Antibody variants against a DUF3892 family protein

A phenylalanine sits on a helix of the target, a DUF3892 family protein, in a hydrophobic patch flanked by arginines. The candidates here are variants of an antibody Fv modelled against that surface. Binding has not been measured, and every structure and outcome comes from computational prediction.

The target sequence is: MSKWPDYVITAVRYDGDTIERVRVYEGDGEQLTDRQTRSRTAVMLSLFVQRDYCTAYQDGNGEWRKGADVETVDVDGTTYIRTDGNDIASDDLGELPDF

The starting Fv is: VH: EVQLVQSGAEVKKPGESLKISCKGSGYTSTNGVFGWVRQMPGKGLEWMGLIILNVGETEYSPSFQGQVTISADKSITTAYLQWSSLKASDTAMYYCARSDNRRFYKYDSWGQGTLVTVSS VL: DIVMTQTPLSSPVTLGQPASISCRSSQSIADSKGDSYLSWLQQRPGQPPRLLIYEVSKRDSGVPDRFSGSGAGTDFTLKISRVEAEDVGVYYCMQSTYETSTFGGGTKVEIK

Here is the predicted structure of the unmutated complex.
Amino acid sequence: MSKWPDYVITAVRYDGDTIERVRVYEGDGEQLTDRQTRSRTAVMLSLFVQRDYCTAYQDGNGEWRKGADVETVDVDGTTYIRTDGNDIASDDLGELPDF
Amino acid sequence: EVQLVQSGAEVKKPGESLKISCKGSGYTSTNGVFGWVRQMPGKGLEWMGLIILNVGETEYSPSFQGQVTISADKSITTAYLQWSSLKASDTAMYYCARSDNRRFYKYDSWGQGTLVTVSS
Amino acid sequence: DIVMTQTPLSSPVTLGQPASISCRSSQSIADSKGDSYLSWLQQRPGQPPRLLIYEVSKRDSGVPDRFSGSGAGTDFTLKISRVEAEDVGVYYCMQSTYETSTFGGGTKVEIK
Repeated sequence: MSKWPDYVITAVRYDGDTIERVRVYEGDGEQLTDRQTRSRTAVMLSLFVQRDYCTAYQDGNGEWRKGADVETVDVDGTTYIRTDGNDIASDDLGELPDF
Repeated sequence: EVQLVQSGAEVKKPGESLKISCKGSGYTSTNGVFGWVRQMPGKGLEWMGLIILNVGETEYSPSFQGQVTISADKSITTAYLQWSSLKASDTAMYYCARSDNRRFYKYDSWGQGTLVTVSS
Repeated sequence: DIVMTQTPLSSPVTLGQPASISCRSSQSIADSKGDSYLSWLQQRPGQPPRLLIYEVSKRDSGVPDRFSGSGAGTDFTLKISRVEAEDVGVYYCMQSTYETSTFGGGTKVEIK
């Protein structure tokens, strides 16, 4: 079992109630590699092909700790990206820094 | 039977606007990813961008970002490609292609093409 | 941007003989699970493109088994085991491993 899912989001920028872009690492077994910026479209397409995303944050020692799993929710025919699974018409990845 | 039918050929002058369409039919779901591809006369294929039909989210090739607008009307399963001001260099054949969401990279349906000619 | 380079540019082939087309990416197009979303398209003269191969080696519905794809990482190959007259056209590789796609420059297959 890998420590990390396929992709790990460490920062987010919102445009109003939806994600504009995210900072993402690739999960390569037990390591985070290949930091990149992904658009909302990119995240959504990845989720559609059943790639797994989670959030992560650095602890007081600078080590990455897994946050929450990222999911899609449908509210009145519109898809949103959330970590809490709530049927709220907005994206929400929890408490991540801006970038 | 799944089909993509594009709007007819266009003859335009530089500076004019244009919106061409690609209508899908025969799909069991209104979901889908529509891509647009340019082929200049005698040249190869160039991927321009895509739209996720149900969501309206787009992604553009860096070469086309800001040059065209991709949009859709999911109620009629139609994607659009639009220029605000055509240039002679926009003369080309334009293809649309569609993938199911679960295989966004698998462009297994292609339209017949729309020839756009831009000349004085 | 990921650049896809195809060789040869032109492949004249005797009917019934094999053809092999190479596609090389400027960087790995394998994702974290090792999957590559590499496709091969055929464009016959005067026709729109047609999907032949997706996910490196999977044939689309209705594509004859004389077409096969292989490769990994940065190097990919389309093979036609026995070229037929209807195989004349231009062949393109296309990568779509991320949200944007890029095509190779094309390889013209023709009968000599």

Numbering runs sequentially along each chain, not by an antibody scheme. Antibody residues are marked VH or VL, and all others belong to the target.

At the start, CDR-H2 and CDR-H3 cover the hydrophobic patch, made of M44, L45, F48 and V49. At one end of the helix, VH E57 and VH E59 meet S39, R40 and T41. At the other, CDR-L1 surrounds R51 and reaches D6. Each candidate is compared with the reference, the best design so far, which is initially this Fv.

The first candidate, VH N101S in CDR-H3, is predicted to bind more weakly. The asparagine rests against target F48, whereas with serine the complex cannot be placed reliably. The shorter side chain may cover the ring less well, but there are no dependable new contacts to check this against. The asparagine stays.

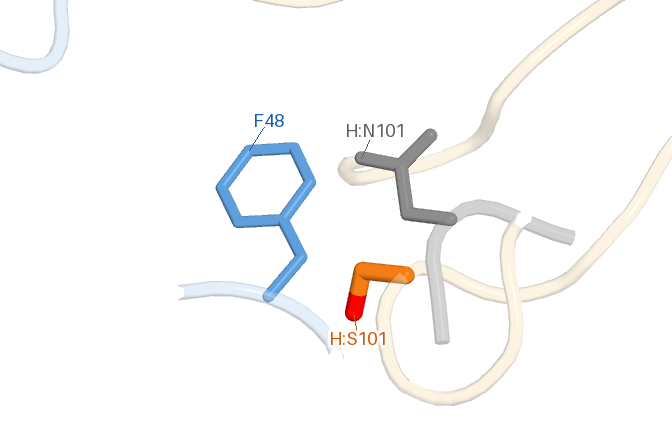
VH N101S is shown beside target F48, with the old side chain in gray, the new one in orange and the target in blue. Throughout, dashed lines are the polar contacts of just the one model drawn; some don't hold up in repeat predictions, and the text doesn't count them.

VH L50Y, in CDR-H2, is predicted to diminish binding. The leucine makes a hydrophobic contact with target L45, and the tyrosine variant yields no trustworthy binding geometry. A larger, rigid ring with a polar tip plausibly fits poorly against the helix, and the mutation is dropped.

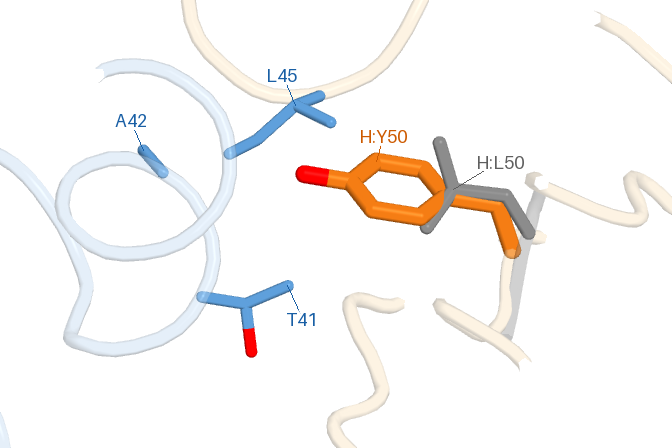
VH L50Y is shown with target T41, A42 and L45.

With VL Y98Q, in CDR-L3, predicted binding is essentially unchanged. Tyrosine only grazes target E26 and R38, and glutamine is just as marginal against Q36 and R38. This looks like a rim position, and the starting Fv remains the reference.

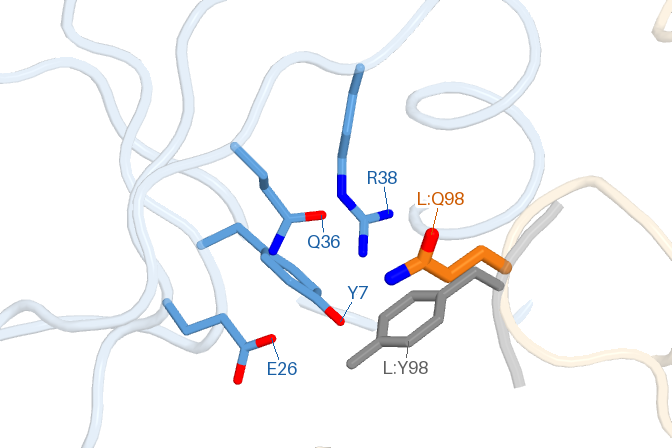
VL Y98Q is shown with target Y7, E26, Q36 and R38.

VL S32V, in CDR-L1, is predicted to bind much more tightly. Serine merely brushes target D6, E26 and G27, while valine settles against D6 and E26. Acidic residues have carbon stems as well as charged tips, and a branched nonpolar side chain probably fills the space beside them better. Elsewhere, target T41 loses its contact with VH I52 and its hydrogen bond to VH E57. Despite those losses, this candidate becomes the reference.

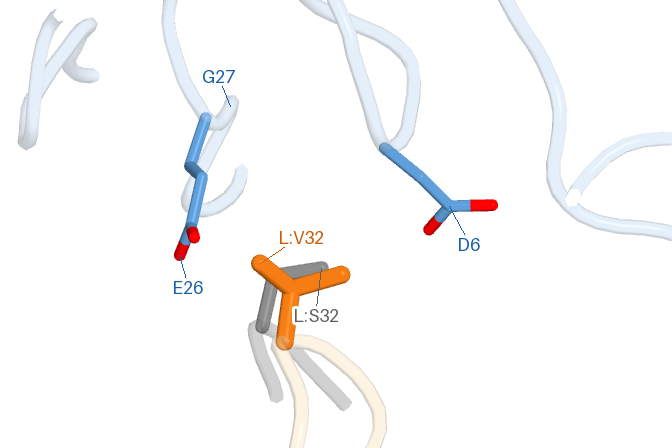
VL S32V is shown with target D6, E26 and G27.

VH E57S, in CDR-H2, is predicted to boost binding greatly. Glutamate lies along target R40 and forms a salt bridge with it, whereas serine sits against T41. New hydrogen bonds also appear, from VH N54 to target T79 and from framework residue VH K74 to T78. The smaller side chain seems to let VH settle toward the strand carrying these threonines, which may be worth more than the ion pair. The mutation joins VL S32V in the reference.

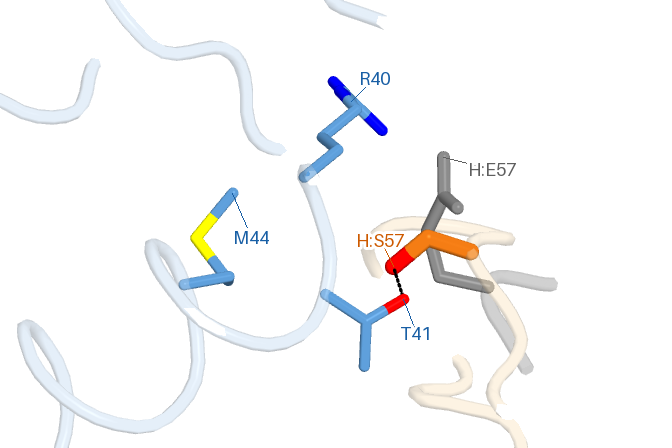
VH E57S is shown with target R40, T41 and M44.

VH N54S, in the same loop, leaves predicted binding about the same. The asparagine's side-chain hydrogen bond to target T79 goes, but the bond between the two backbones persists. That suggests the main-chain pairing matters more. The reference keeps asparagine.

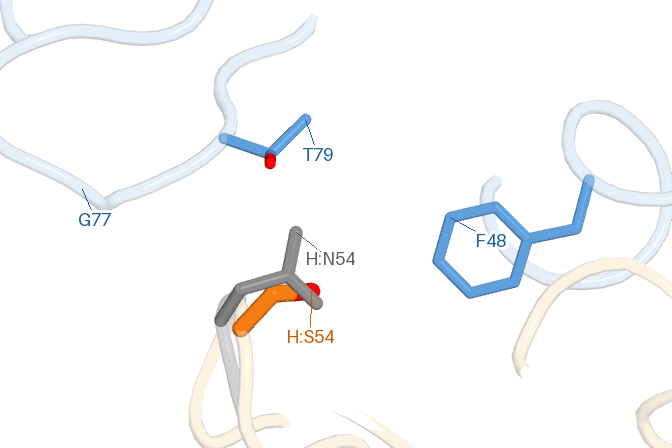
VH N54S is shown with target F48, G77 and T79.

With VH N54L, predicted binding is reduced. Leucine only skims target G77 and T78, and the hydrogen bonding to T79 disappears, backbone included. VH I52 also loses contact with M44, and VH S57 with T41. A bulky nonpolar group beside this polar strand appears to displace the loop, so the candidate is set aside.

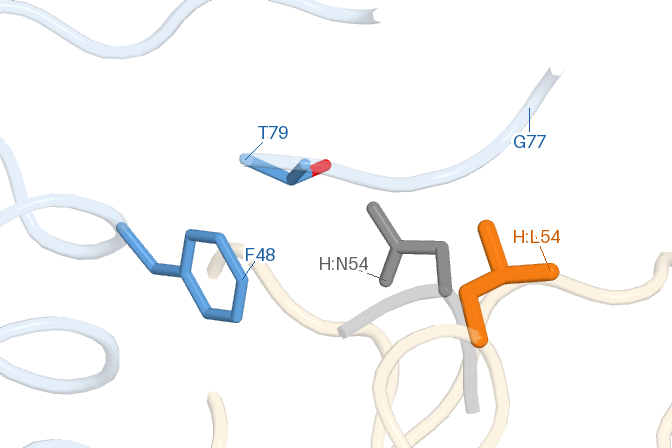
VH N54L is shown with target F48, G77 and T79.

VH V55A is expected to be a stronger binder. Alanine keeps what valine has, a backbone hydrogen bond to target R40 and contact with M44, while the VH N54 side chain loses its bond to T79. The contacts do not explain the gain, although a lone methyl group may fit a tight space more comfortably. The reference now carries VH V55A/E57S and VL S32V.

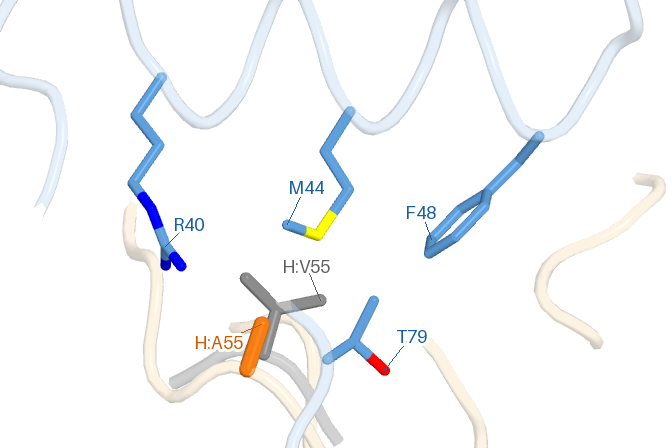
VH V55A is shown with target R40, M44, F48 and T79.

For VL D35W, in CDR-L1, predicted binding is effectively unchanged. The aspartate's salt bridge to target R51 gives way to a glancing contact from tryptophan. In the reference R51 also pairs with VL D31 and hydrogen-bonds to VL Y37, which may make this bridge dispensable. The mutation is not carried forward.

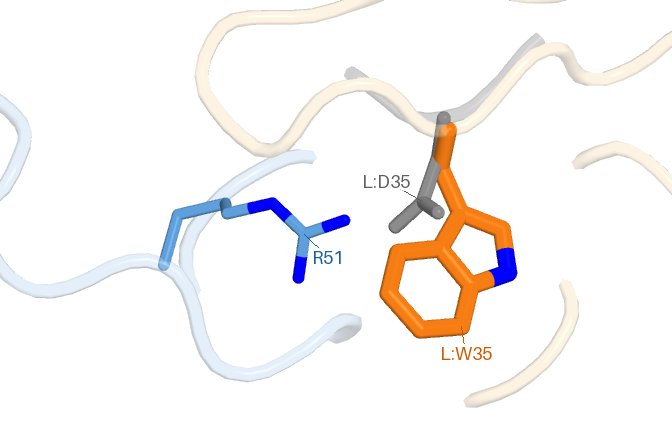
VL D35W is shown with target R51.

VH S57R is predicted to bind far more weakly. In the reference, serine hydrogen-bonds to target R40 and touches T41. Arginine reaches out to bond with T18 and the backbone of I19, but it also lies against R40, bringing like charges together. The backbone bonds from VH A55 to R40 and from VH T58 to T41 are lost, as is the VH I52 contact with T41, though VH N54 regains its side-chain bond to T79. Bulk and repulsion probably unseat the loop at a cost the new bonds cannot repay. Serine stays.

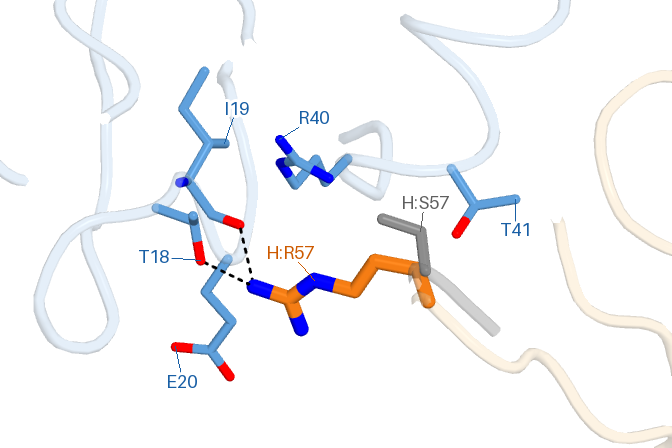
VH S57R is shown with target T18, I19, E20, R40 and T41.

VL D35A makes little difference to predicted binding. Alanine gives up the salt bridge and hardly reaches target R51. Since a very small and a very large side chain behave alike here, neither charge nor size seems important. The reference retains aspartate.

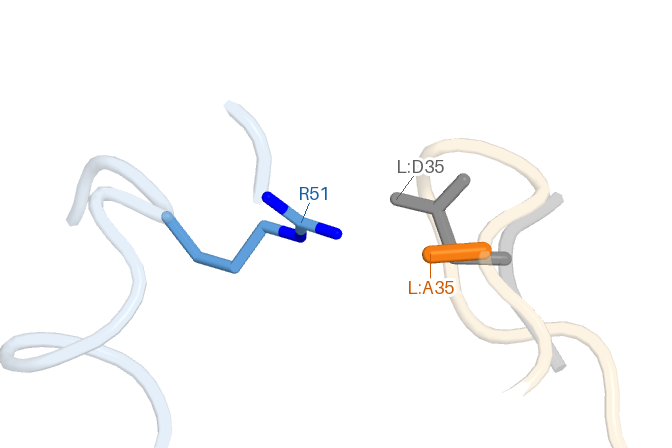
VL D35A is shown with target R51.

Predicted binding is about unchanged with VH T58N, in CDR-H2. Both threonine and asparagine hydrogen-bond to target T41 through their main chain, so the swap need not disturb the contact. The reference stands.

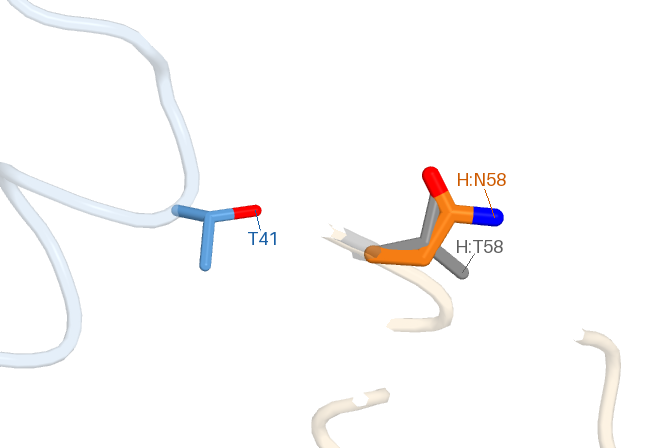
VH T58N is shown with target T41.

VH N101D is predicted to bind about as tightly as the reference and is not adopted. Aspartate has nearly the shape of asparagine and leans on target F48 as asparagine does. Taken with the serine result, though that comes from the starting background, this suggests the position depends more on size and shape than on charge.

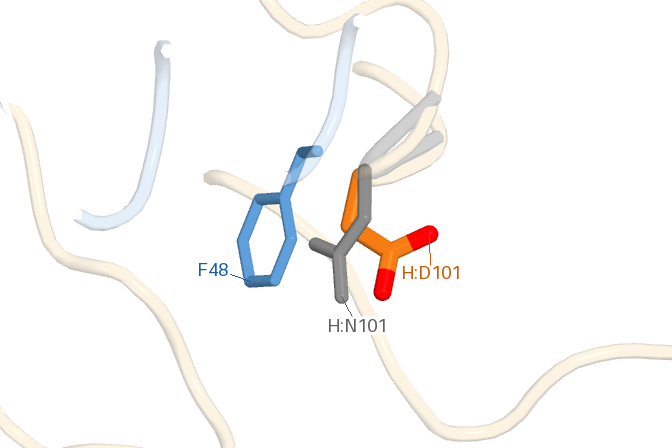
VH N101D is shown with target F48.

VH N54Q leaves predicted binding much as it is. In the current reference, the asparagine side chain bonds to the backbone of target G77. Glutamine loses that interaction but preserves the main-chain pairing with T79, as serine does and leucine does not. Polar side chains of different lengths therefore seem acceptable. Asparagine is retained.

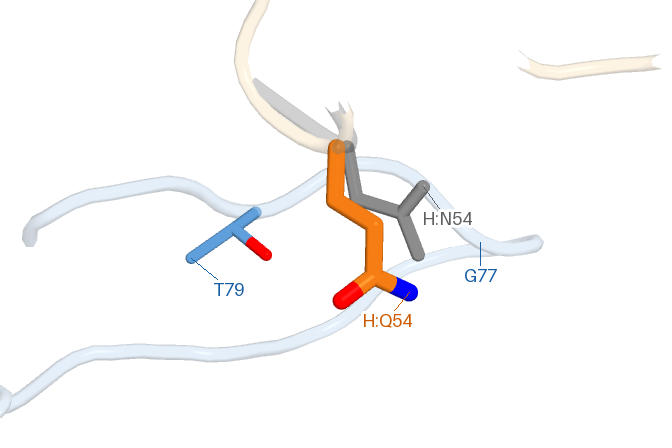
VH N54Q is shown with target G77 and T79.

VH T58I is expected to be neither a stronger nor a weaker binder. The backbone hydrogen bond to target T41 survives with nonpolar isoleucine, just as with polar asparagine, so the side chain appears to contribute little. Threonine stays.

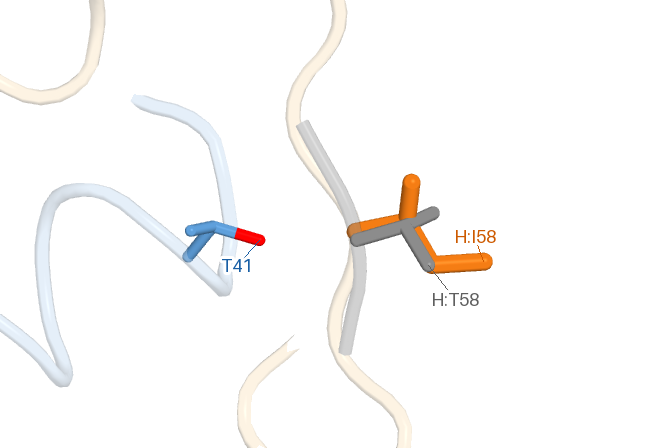
VH T58I is shown with target T41.

VL Y37E, in CDR-L1, is predicted to diminish binding. Tyrosine hydrogen-bonds to target R51, whereas glutamate finds no lasting partner on the target despite its complementary charge. It probably lacks the reach and rigidity with which the ring positions its hydroxyl. A contact gained between VH L50 and target L45 does not compensate, and the tyrosine is kept.

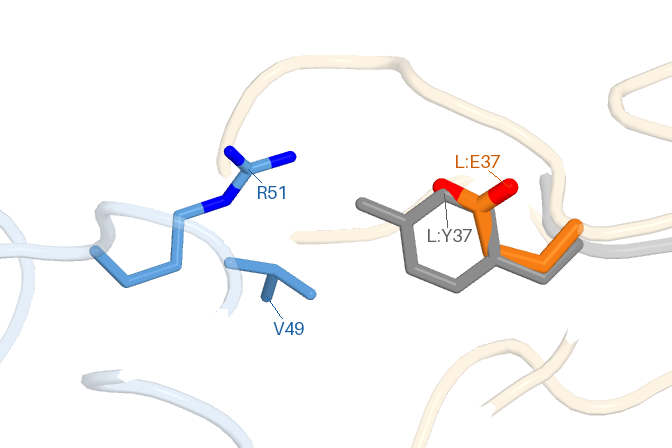
VL Y37E is shown with target V49 and R51.

With VH A55E, predicted binding is sharply reduced. Glutamate still touches target M44, but the backbone bond to R40 is gone. So are the main-chain pairing of VH N54 with T79 and the bond from VH K74 to T78. A long, charged side chain beside the methionine likely pushes VH out of register with both helix and strand. The reference keeps alanine.

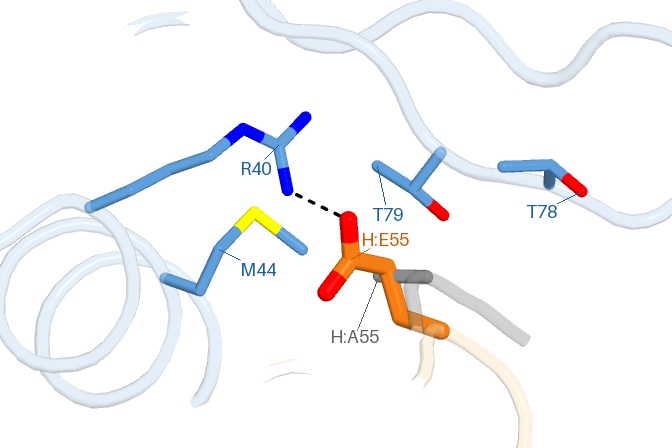
VH A55E is shown with target R40, M44, T78 and T79.

The best design overall carries VH V55A/E57S and VL S32V, and it is predicted to bind much more tightly than the starting Fv, with a confidently modelled interface.

Its sequence is: VH: EVQLVQSGAEVKKPGESLKISCKGSGYTSTNGVFGWVRQMPGKGLEWMGLIILNAGSTEYSPSFQGQVTISADKSITTAYLQWSSLKASDTAMYYCARSDNRRFYKYDSWGQGTLVTVSS VL: DIVMTQTPLSSPVTLGQPASISCRSSQSIADVKGDSYLSWLQQRPGQPPRLLIYEVSKRDSGVPDRFSGSGAGTDFTLKISRVEAEDVGVYYCMQSTYETSTFGGGTKVEIK

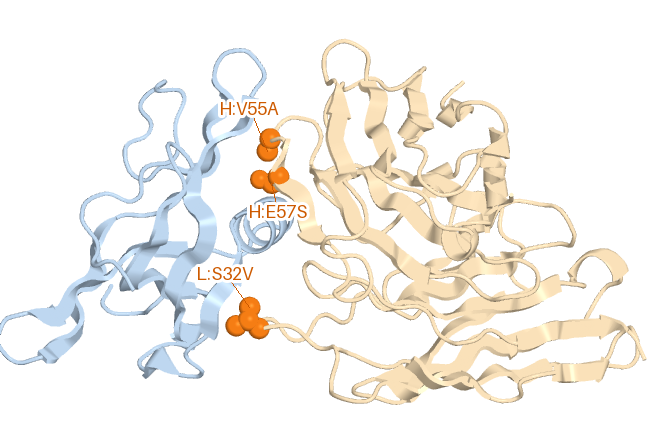
The whole final complex is shown with the target in pale blue, the antibody in pale orange and the side chains of VH V55A/E57S and VL S32V as orange spheres.

Against this target, the predictions favor hydrophobic cover over the helix, with closely fitted loops at either end. In the final model, VH I52 spans T41, M44, L45 and F48, VH F104 covers L45 and V49, and VH Y105 adds to the contact with V49, although no candidate tests these antibody positions. Beside F48, VH 101 appears to suit a side chain shaped like asparagine or aspartate.

Near target R40, the preference is for small side chains in CDR-H2, alanine at VH 55 and serine at VH 57. These seem to let the loop's backbone bond to R40, T41 and T79, and to let VH K74 reach T78. VH 54 does best with a polar residue, while VH 58 tolerates polar and nonpolar alike. At the other end, the predictions favor a compact hydrophobe, valine, at VL 32 against target D6, Y7 and E26, and tyrosine at VL 37 for R51. VL D31 and VL K33 supply salt bridges to R51 and D6 respectively, whereas VL 35 and VL 98 accept the replacements tried.

The changes most strongly disfavored are long, charged side chains at VH 55 and VH 57, even where one offers a salt bridge or extra hydrogen bonds. The predictions also argue against leucine at VH 54, tyrosine at VH 50, serine at VH 101 and glutamate at VL 37.